# An antibody Fv against a YCII-related domain

The target was a YCII-related domain-containing protein from yeast. Its site comprised a helical stretch near the N-terminus, a lysine-bearing loop and the C-terminal tail.

Target sequence: MSTEYNVVVFDKPNVDRLKVRSQHLAGIVSAVNSGVLTLGGAIYHDEAKTKFAGSTLQVAANSKQEVIDFLKTDVYYKEGIWDLDNAIIHPVGLAVRLPKKLDGVPDSFYNV

Starting Fv: VH: EVTLKESGPALVKPTQTLTLTCTFSGFTQSLSDIEVGWIRQPPGKALEWLANILTANEKAYNPSLKNRLTISKDTSKNQVVLTMTNMDPVDTATYYCARDFLGFFVVWGQGTMVTVSS VL: DIQMTQSPSSLSASVGDRVTITCLASEDINKILAWYQQKPGKAPKLLIYAAKYLQSGVPSRFSGSGSGTDYTLTISSLQPEDFATYYCQQGYDTEYTFGGGTKVEIK

Predicted structure:
């Protein structure tokens, strides 16, 4: 039995996500299809959304350490983008989760 | 249902600048959160990627064409705009816009044919 | 940029045939590969994303496989509506590239 963890991880200063973006995206597809990643997205500096501040995730795991281990497999950790030492990681119990699909995302992506 | 539609001139003279617009309909997300690419196809030839505009206003261009291309988002109009300078007859093609999701073009516009001739 | 070499460039096949199309990347693309079907006068349509996952509504006779640099699209039993041009595309690099296409024609 696994628990979902809320994760907020901010980027280190002076990093360039674009350089390794594709490697990060490859990890997302695998993590979603295995049931480990149940929500993922970018955190922006402000409402203009022109500058990344970090990432927000929901991760299904049996412990906080498993969440940390999962995050360490990501290229954003390996290439020094994520400030994992200061990540916010807490187990959560979800009271509301609407079955909303994101615009244009293939239906097969939601059939895991 | 989400849709994309390309618009722009059907005919352009050599040396002129082509401006193409991709208009988004049926989206509930902000265009700021949506990644978009442009692809062209000369008659009878293969698909050729031109440019992407990503989240955080990041951009990528086909390196053989980068000096001629500019891509931008106009979120107030739900539009992505591609500009291509110094058009030549070899640039005659159908131009498509498409939604980029995780490196894959998941929704395509119908395409717009652009002919470059004197 | 990453070159995508698609083969064959064309093939002739009969209804019911097993058809295999290959795509070779010049470097490891970690399964960030899509397959598209395009019929004359139409926009391309996504068939397979991430090397092996079928887009919604794509018949199960289509399958994708591969890793690293070598990728394959298979049609297990070709149908009349499958005669089209097929393209692979890598999205691993920030600068995307397509294969040259494979035209599947009726024999």
């Amino acid at each position: 039995m696994s628990t979902e963890y809320n994760v907020v991880v901010f980027d280190k200063p002076n990093v360039d996500r674009l350089k390794v973006r594709s490697q990060h995206l490859a990890g997302i597809v695998s993590a979603v299809n295995s049931g480990v990643l149940t929500l993922g997205g970018a955190i922006y500096h402000d409402e203009a959304k022109t500058k990344f501040a970090g990432s927000t995730l929901q991760v299904a795991a049996n412990s906080k350490q498993e969440v940390i281990d999962f995050l360490k497999t990501d290229v954003y950790y390996k290439e020094g983008i994520w400030d994992l030492d200061n990540a916010i990681i807490h187990p959560v119990g979800l009271a509301v989760r609407l079955p909303k699909k994101l615009d244009g995302v293939p239906d097969s992506f939601y059939n895991v | 249902e989400v849709t994309l539609k390309e618009s722009g001139p059907a005919l352009v003279k050599p040396t002129q600048t082509l401006t193409l617009t991709c208009t988004f309909s049926g989206f509930t997300q902000s265009l700021s959160d949506i990644e978009v690419g442009w692809i062209r196809q000369p008659p009878g030839k293969a698909l050729e990627w031109l440019a992407n505009i990503l989240t955080a206003n990041e951009k990528a261009y086909n390196p053989s064409l980068k000096n001629r291309l500019t891509i931008s988002k106009d979120t107030s109009k739900n539009q992505v705009v591609l500009t291509m300078t110094n058009m030549d007859p070899v640039d005659t093609a159908t131009y498509y816009c498409a939604r980029d999701f995780l490196g894959f073009f998941v929704v395509w516009g119908q395409g717009t044919m652009v002919t470059v001739s004197s | 940029d990453i070159q995508m070499t698609q083969s064959p460039s064309s093939l002739s096949a009969s209804v019911g045939d097993r058809v295999t199309i290959t795509c070779l990347a010049s470097e490891d693309i970690n399964k960030i590969l899509a397959w598209y079907q395009q019929k004359p006068g139409k926009a391309p349509k996504l068939l397979i994303y991430a090397a092996k996952y079928l887009q919604s509504g794509v018949p199960s006779r289509f399958s994708g496989s591969g890793s690293g640099t070598d990728y394959t699209l298979t049609i297990s039993s070709l149908q009349p509506e499958d005669f089209a041009t097929y393209y692979c595309q890598q999205g691993y690099d920030t600068e995307y590239t397509f294969g040259g296409g494979t035209k599947v024609e009726i024999k």

HC and LC mark the antibody's heavy and light chains, each numbered sequentially. All structures and effects described here were computed by structure prediction, and none was measured.

In the starting model, HC Glu35 and Asp100 formed salt bridges with target Arg21. CDR-H1 hydrogen-bonded to target Asp103, while CDR-H3 lay against nonpolar residues of the helix and tail. This design served as the first lead.

## 1. HC S32W/A56D with LC S56R

Predicted binding showed a large loss relative to the starting design. HC Ser32, HC Ala56 and LC Ser56 had touched target Lys49, Phe52 and Asp107, respectively. Added bulk or charge may have been hard to accommodate, but the candidate could not be placed reliably enough to tell.

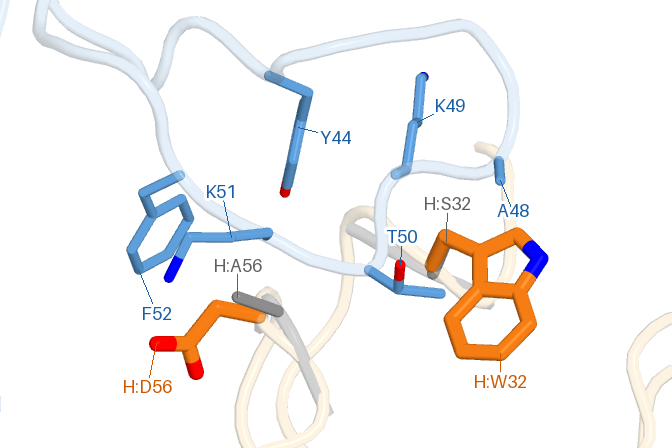
HC A56D and S32W near target Lys49 and Phe52, with old side chains gray, new ones orange and target residues blue. These views use one predicted model apiece and draw its polar contacts as dashes; only those that persist from model to model count as bonds in the text.

## 2. HC E35D with LC Y92F

Under these mutations, the modelled interface became weaker. The shorter HC Asp35 still paired with target Arg21, but HC Asp100 no longer did. LC Phe92 kept the backbone hydrogen bond to target Ser22 while losing the packing against it. Either change could have contributed.

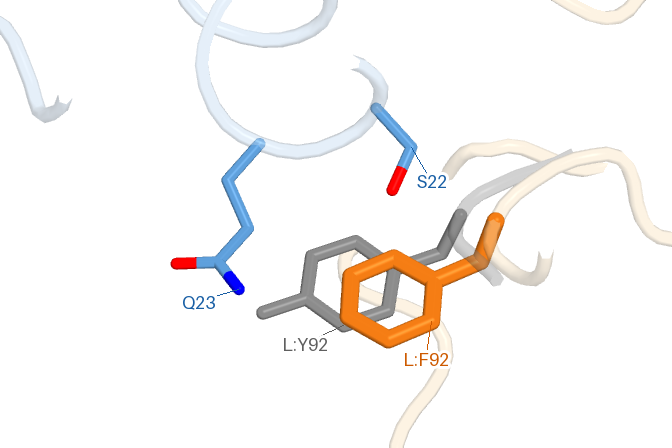
LC Y92F beside target Ser22 and Gln23.

## 3. HC T28N/V106Y

With T28N/V106Y, computed binding came out weaker than for the current lead. HC Asn28 retained the backbone hydrogen bond to target Asp103 but lacked the one made by threonine's hydroxyl. HC Tyr106 met target Pro106 as valine had, while the salt bridge from HC Asp100 to target Arg21 disappeared.

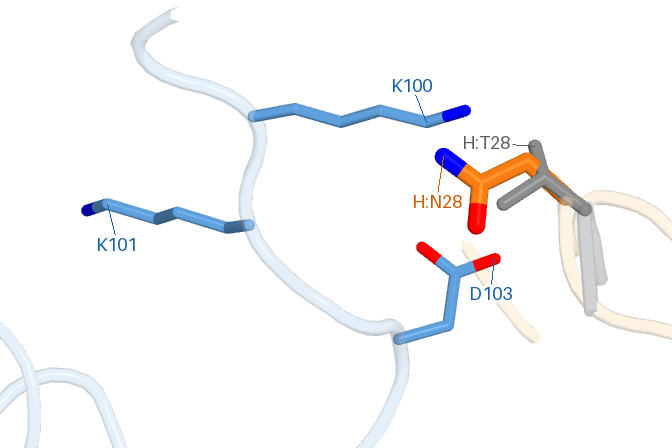
HC T28N near target Lys100, Lys101 and Asp103.

## 4. HC T55L/F104W with LC Q55V

These mutations were predicted to favor complex formation, and the candidate became the current lead. HC Trp104 rested against target Val29, which phenylalanine had only grazed. HC Leu55 and LC Val55 kept their predecessors' contacts with target Phe52 and Pro106, respectively. All three plausibly improved the match to nonpolar surfaces, although none was tested alone.

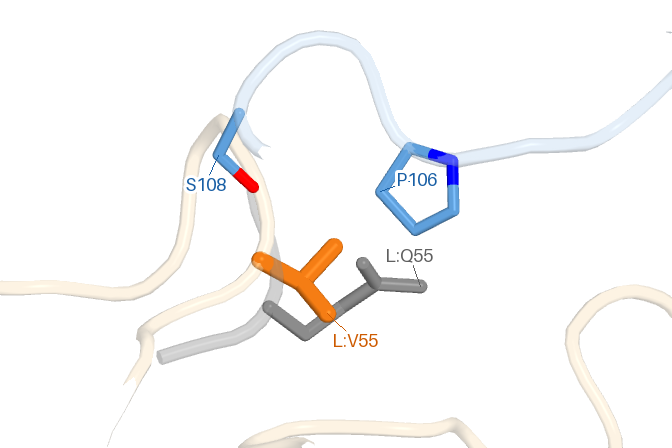
LC Q55V beside target Pro106 and Ser108.

## 5. HC Q29F/D100G/F101M

The predicted result for binding was a large loss against the current lead. HC Phe29 gave up glutamine's hydrogen bonds with target Asp103, and HC Gly100 removed a salt bridge to target Arg21. HC Met101 still reached target Val105 and Phe109, so the missing polar interactions offered the more visible explanation.

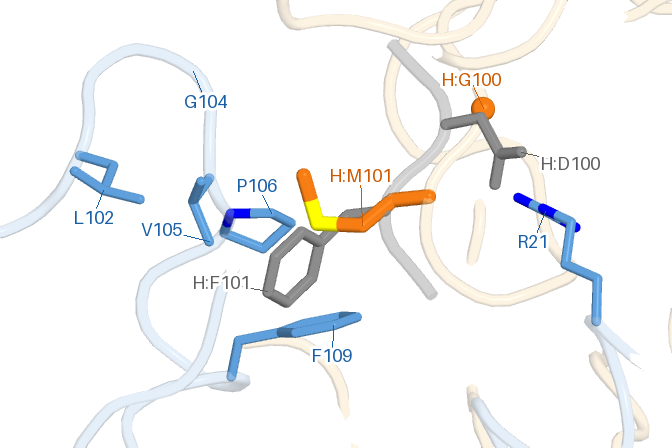
HC F101M and D100G with target Arg21, Val105 and Phe109.

## 6. HC L55V/F101P

Under L55V/F101P, the computed interface became far weaker. HC Val55 stayed on target Phe52, but HC Pro101 only brushed the surface where phenylalanine had lain against target Val105 and Phe109. Proline also restricts the backbone and may have distorted CDR-H3, since neighboring HC Asp100 lost its salt bridge.

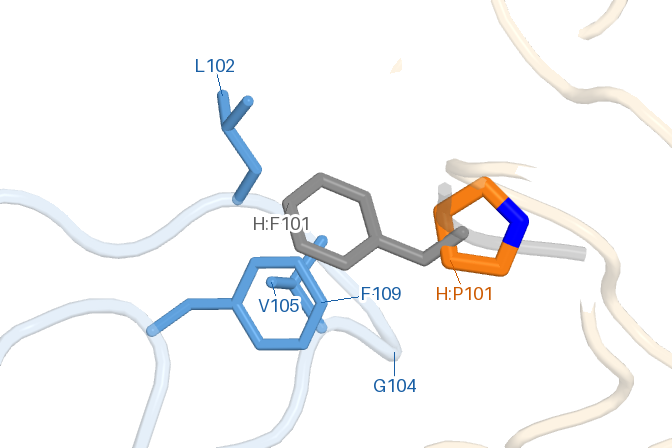
HC F101P facing target Leu102, Val105 and Phe109.

## 7. HC L55V/W104F with LC V55Q

Binding came out weaker in the prediction than for the current lead. Restoring HC Phe104 nearly abolished the contact with target Val29, whereas HC Val55 and LC Gln55 kept their partners, target Phe52 and Pro106. This supported the value of the fourth candidate's mutations without separating them.

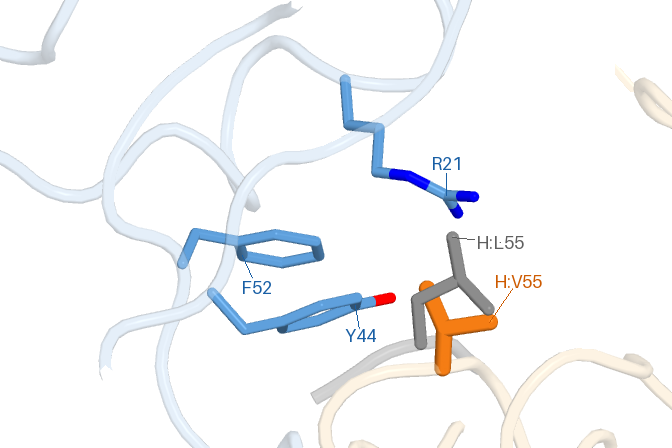
HC L55V near target Arg21, Tyr44 and Phe52.

## 8. HC E35Q with LC S56H

This pair was expected to disfavor complex formation strongly. Neutral HC Gln35 offered target Arg21 a hydrogen bond in place of a salt bridge. LC His56 still touched target Asp107 but lost serine's hydrogen bonds to the backbone of target Asp107 and Ser108. Both positions thus stayed in contact, probably with less suitable chemistry.

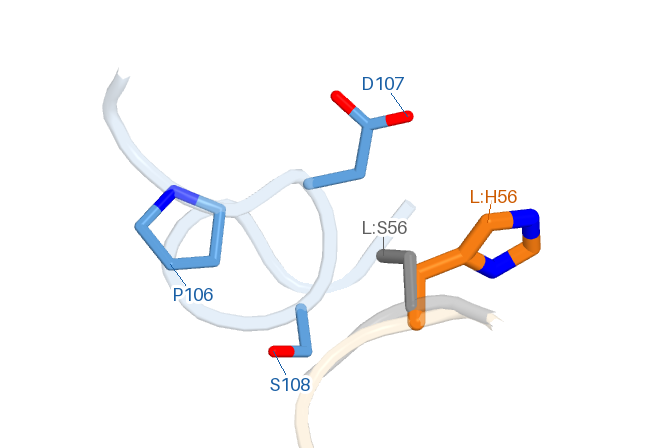
LC S56H beside target Pro106, Asp107 and Ser108.

## 9. HC E35Y/L102I/V106L

Modelled binding fell far below that of the current lead, and no dependable arrangement of the complex emerged. In the lead, HC Glu35 paired with target Arg21, HC Leu102 touched target Ile28 and Phe109, and HC Val106 met target Pro106. Removing the charge was a plausible cause, but altered packing could not be excluded.

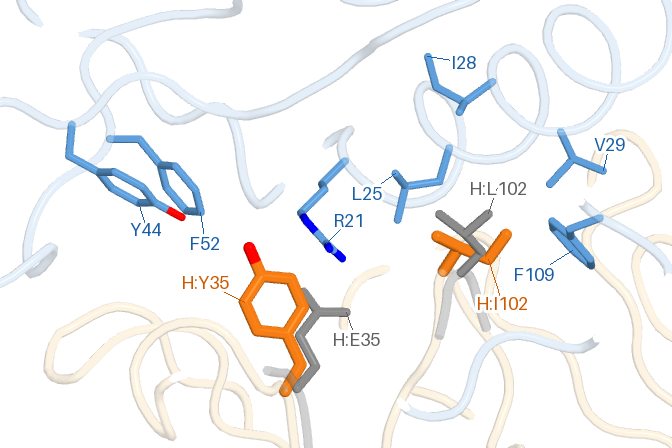
HC L102I and E35Y with target Arg21, Ile28 and Phe109.

## 10. HC L54F with LC N30S

The predicted interface became neither clearly stronger nor weaker, and the current lead was retained. HC Phe54 kept leucine's contact with target Arg21 and also reached target Leu18. LC Ser30, like asparagine, scarcely met target Ala26. Even a new hydrogen bond from LC Tyr96 to target Arg21 brought no evident benefit.

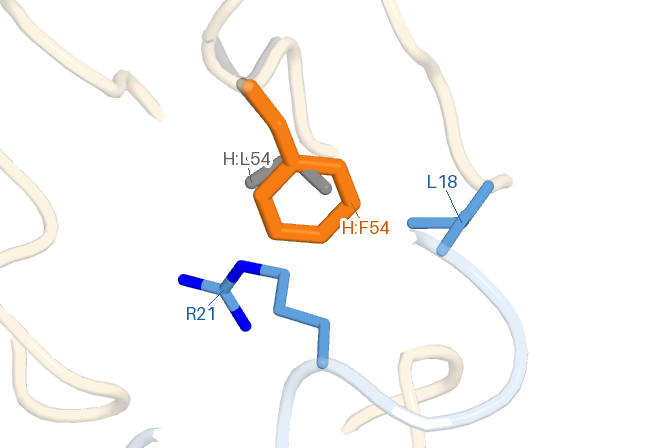
HC L54F beside target Leu18 and Arg21.

## 11. HC W104E with LC Y49V

With these mutations, computed binding came out weaker. HC Glu104 abandoned tryptophan's packing against target Val29 and brought a charge near a nonpolar patch. LC Val49 still touched target Phe109 but, lacking a hydroxyl, could not reproduce tyrosine's hydrogen bonds to the backbone of target Ser108 and Phe109.

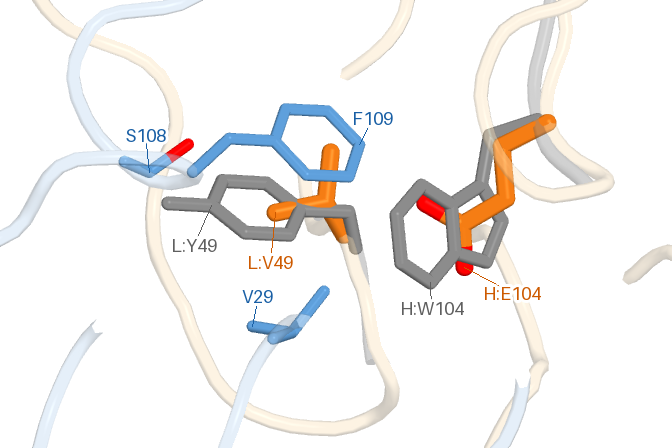
LC Y49V and HC W104E near target Val29, Ser108 and Phe109.

## 12. HC G103V with LC Y92H

This pair was predicted to favor complex formation, and both mutations were carried forward. HC Gly103 had made no lasting contact, whereas valine settled against target Ser22 and Leu25. Neighboring HC Leu102 also gained target Leu25, and HC Trp104 and Val106 gained target Phe109.

LC His92 stayed against target Gln23 but lost the backbone hydrogen bond to target Ser22. Fuller packing along CDR-H3 may have outweighed this and other lost contacts, though neither mutation was isolated.

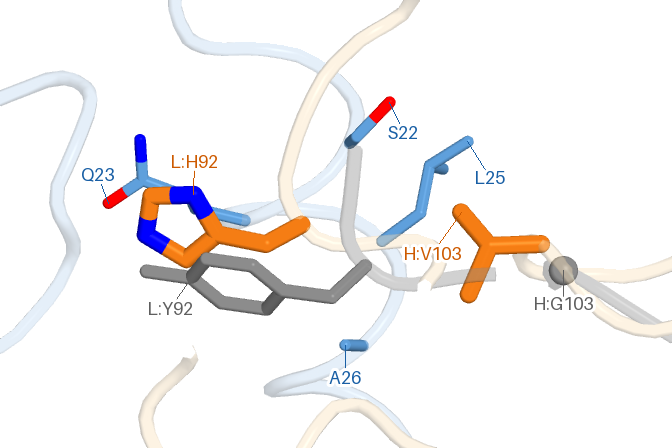
LC Y92H and HC G103V along target Ser22, Gln23, Leu25 and Ala26.

## 13. HC F101L/L102E

The result for predicted binding was a large loss relative to the current lead. HC Leu101 kept target Val105 and Phe109 but no longer reached target Leu102. HC Glu102 lost target Phe109 and placed a carboxylate beside target Leu25 and Ile28. Its new hydrogen bond to target Tyr110 probably could not repay the cost of stripping water from that charge.

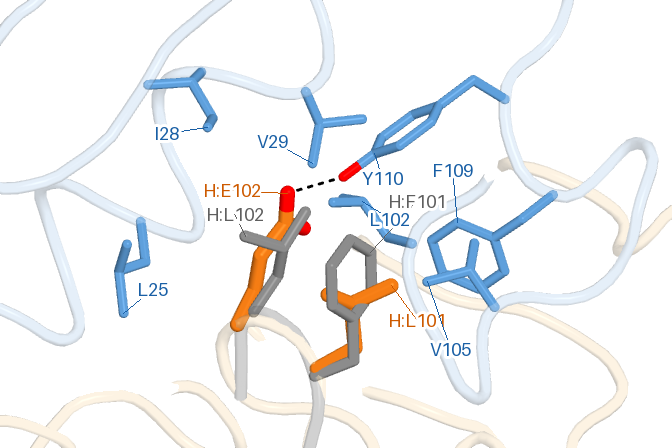
HC L102E and F101L among target Leu25, Ile28, Phe109 and Tyr110.

## 14. HC F101V/V103L

Under F101V/V103L, the modelled interface weakened. The smaller HC Val101 lost phenylalanine's contact with target Leu102, while HC Leu103 added target Ala26 to the existing contacts with target Ser22 and Leu25. Extra reach along the helix may have failed to offset the missing ring, or may itself have caused crowding.

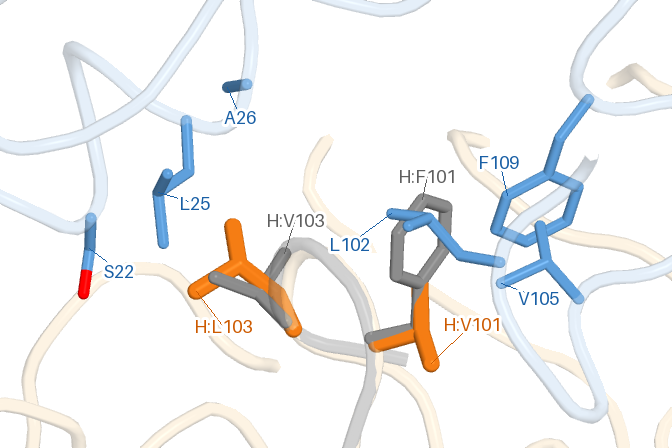
HC V103L and F101V with target Leu25, Ala26, Leu102 and Phe109.

## 15. HC F27R/V106L

With F27R/V106L, predicted binding came out weaker than for the current lead. HC Phe27 had lain against target Asp103, and arginine hardly reached it despite the complementary charge. HC Leu106 kept target Pro106 but exchanged target Phe109 for Val105. HC Trp104 also lost target Phe109, suggesting looser packing around that ring.

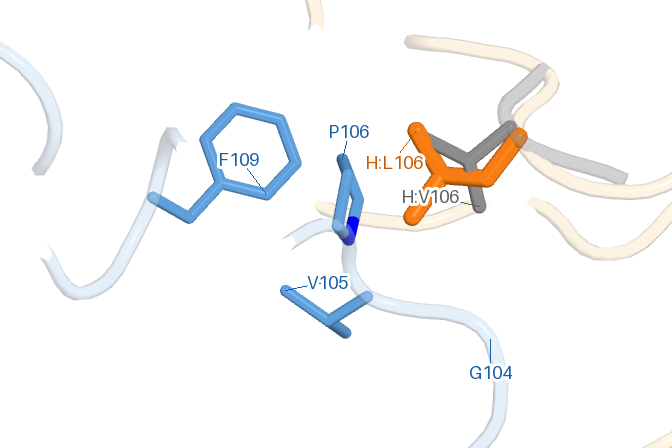
HC V106L beside target Val105, Pro106 and Phe109.

## 16. HC E35D/R99S

E35D/R99S was expected to disfavor complex formation. HC Asp35 preserved the salt bridge to target Arg21, but HC Ser99 lost arginine's hydrogen bond to the backbone of target Asp103. LC Tyr49 also lost hydrogen bonds to the tail. As in the second candidate, the effect of the shorter acid could not be separated out.

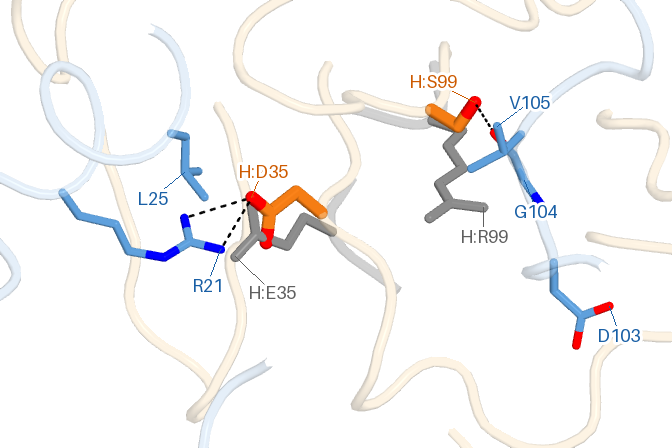
HC E35D and R99S with target Arg21 and Asp103.

## 17. HC F101Y with LC G91S

Computed binding showed a gain over the current lead, and both mutations were kept. HC Tyr101 lay against target Leu102, Val105 and Phe109 just as phenylalanine had. LC Ser91, like glycine, only skimmed target Ser22. The contacts did not explain the improvement.

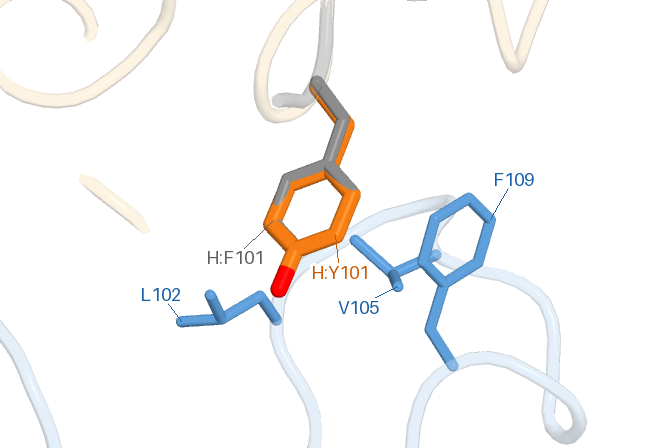
HC F101Y among target Leu102, Val105 and Phe109.

## The final design and what the target favored

The last candidate was the best overall, with predicted binding far better than at the start. It carried HC T55L/F101Y/G103V/F104W and LC Q55V/G91S/Y92H.

Final Fv: VH: EVTLKESGPALVKPTQTLTLTCTFSGFTQSLSDIEVGWIRQPPGKALEWLANILLANEKAYNPSLKNRLTISKDTSKNQVVLTMTNMDPVDTATYYCARDYLVWFVVWGQGTMVTVSS VL: DIQMTQSPSSLSASVGDRVTITCLASEDINKILAWYQQKPGKAPKLLIYAAKYLVSGVPSRFSGSGSGTDYTLTISSLQPEDFATYYCQQSHDTEYTFGGGTKVEIK

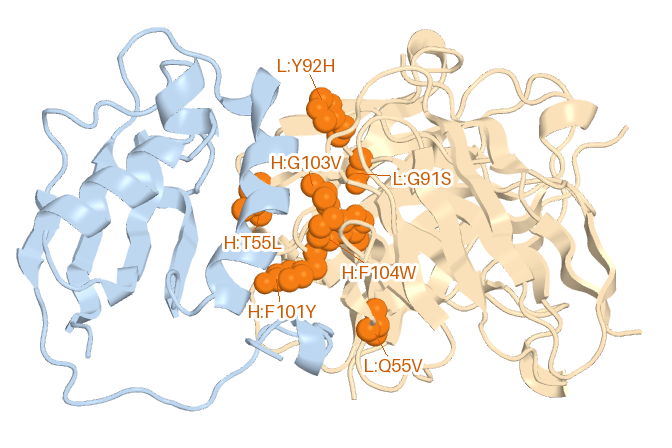
The whole final complex, with the target pale blue, the binder pale orange and side chains that differ from the start as orange spheres.

The predictions favored a largely nonpolar CDR-H3 spanning the target's helix and tail, especially target Leu25, Ile28, Val29, Val105 and Phe109. The preferred combination was an aromatic ring at HC 101, leucine at HC 102, valine at HC 103 and 106, and tryptophan at HC 104. HC Leu55 and LC Val55 supplied further nonpolar contact with target Phe52 and Pro106.

Around this core, the predictions favored specific polar partners: HC Glu35 for target Arg21; HC Thr28, Gln29 and Arg99 for target Asp103, with HC Phe27 alongside; and the hydroxyl-bearing LC Tyr49 and Ser56 for the tail around target Ser108.

They argued against putting acids at HC 102 or 104, removing the aromatic ring at HC 101, neutralizing or shortening HC Glu35, and giving up hydrogen bonds to the tail. Because every candidate combined mutations, these preferences were better supported as combinations than as rules for single residues.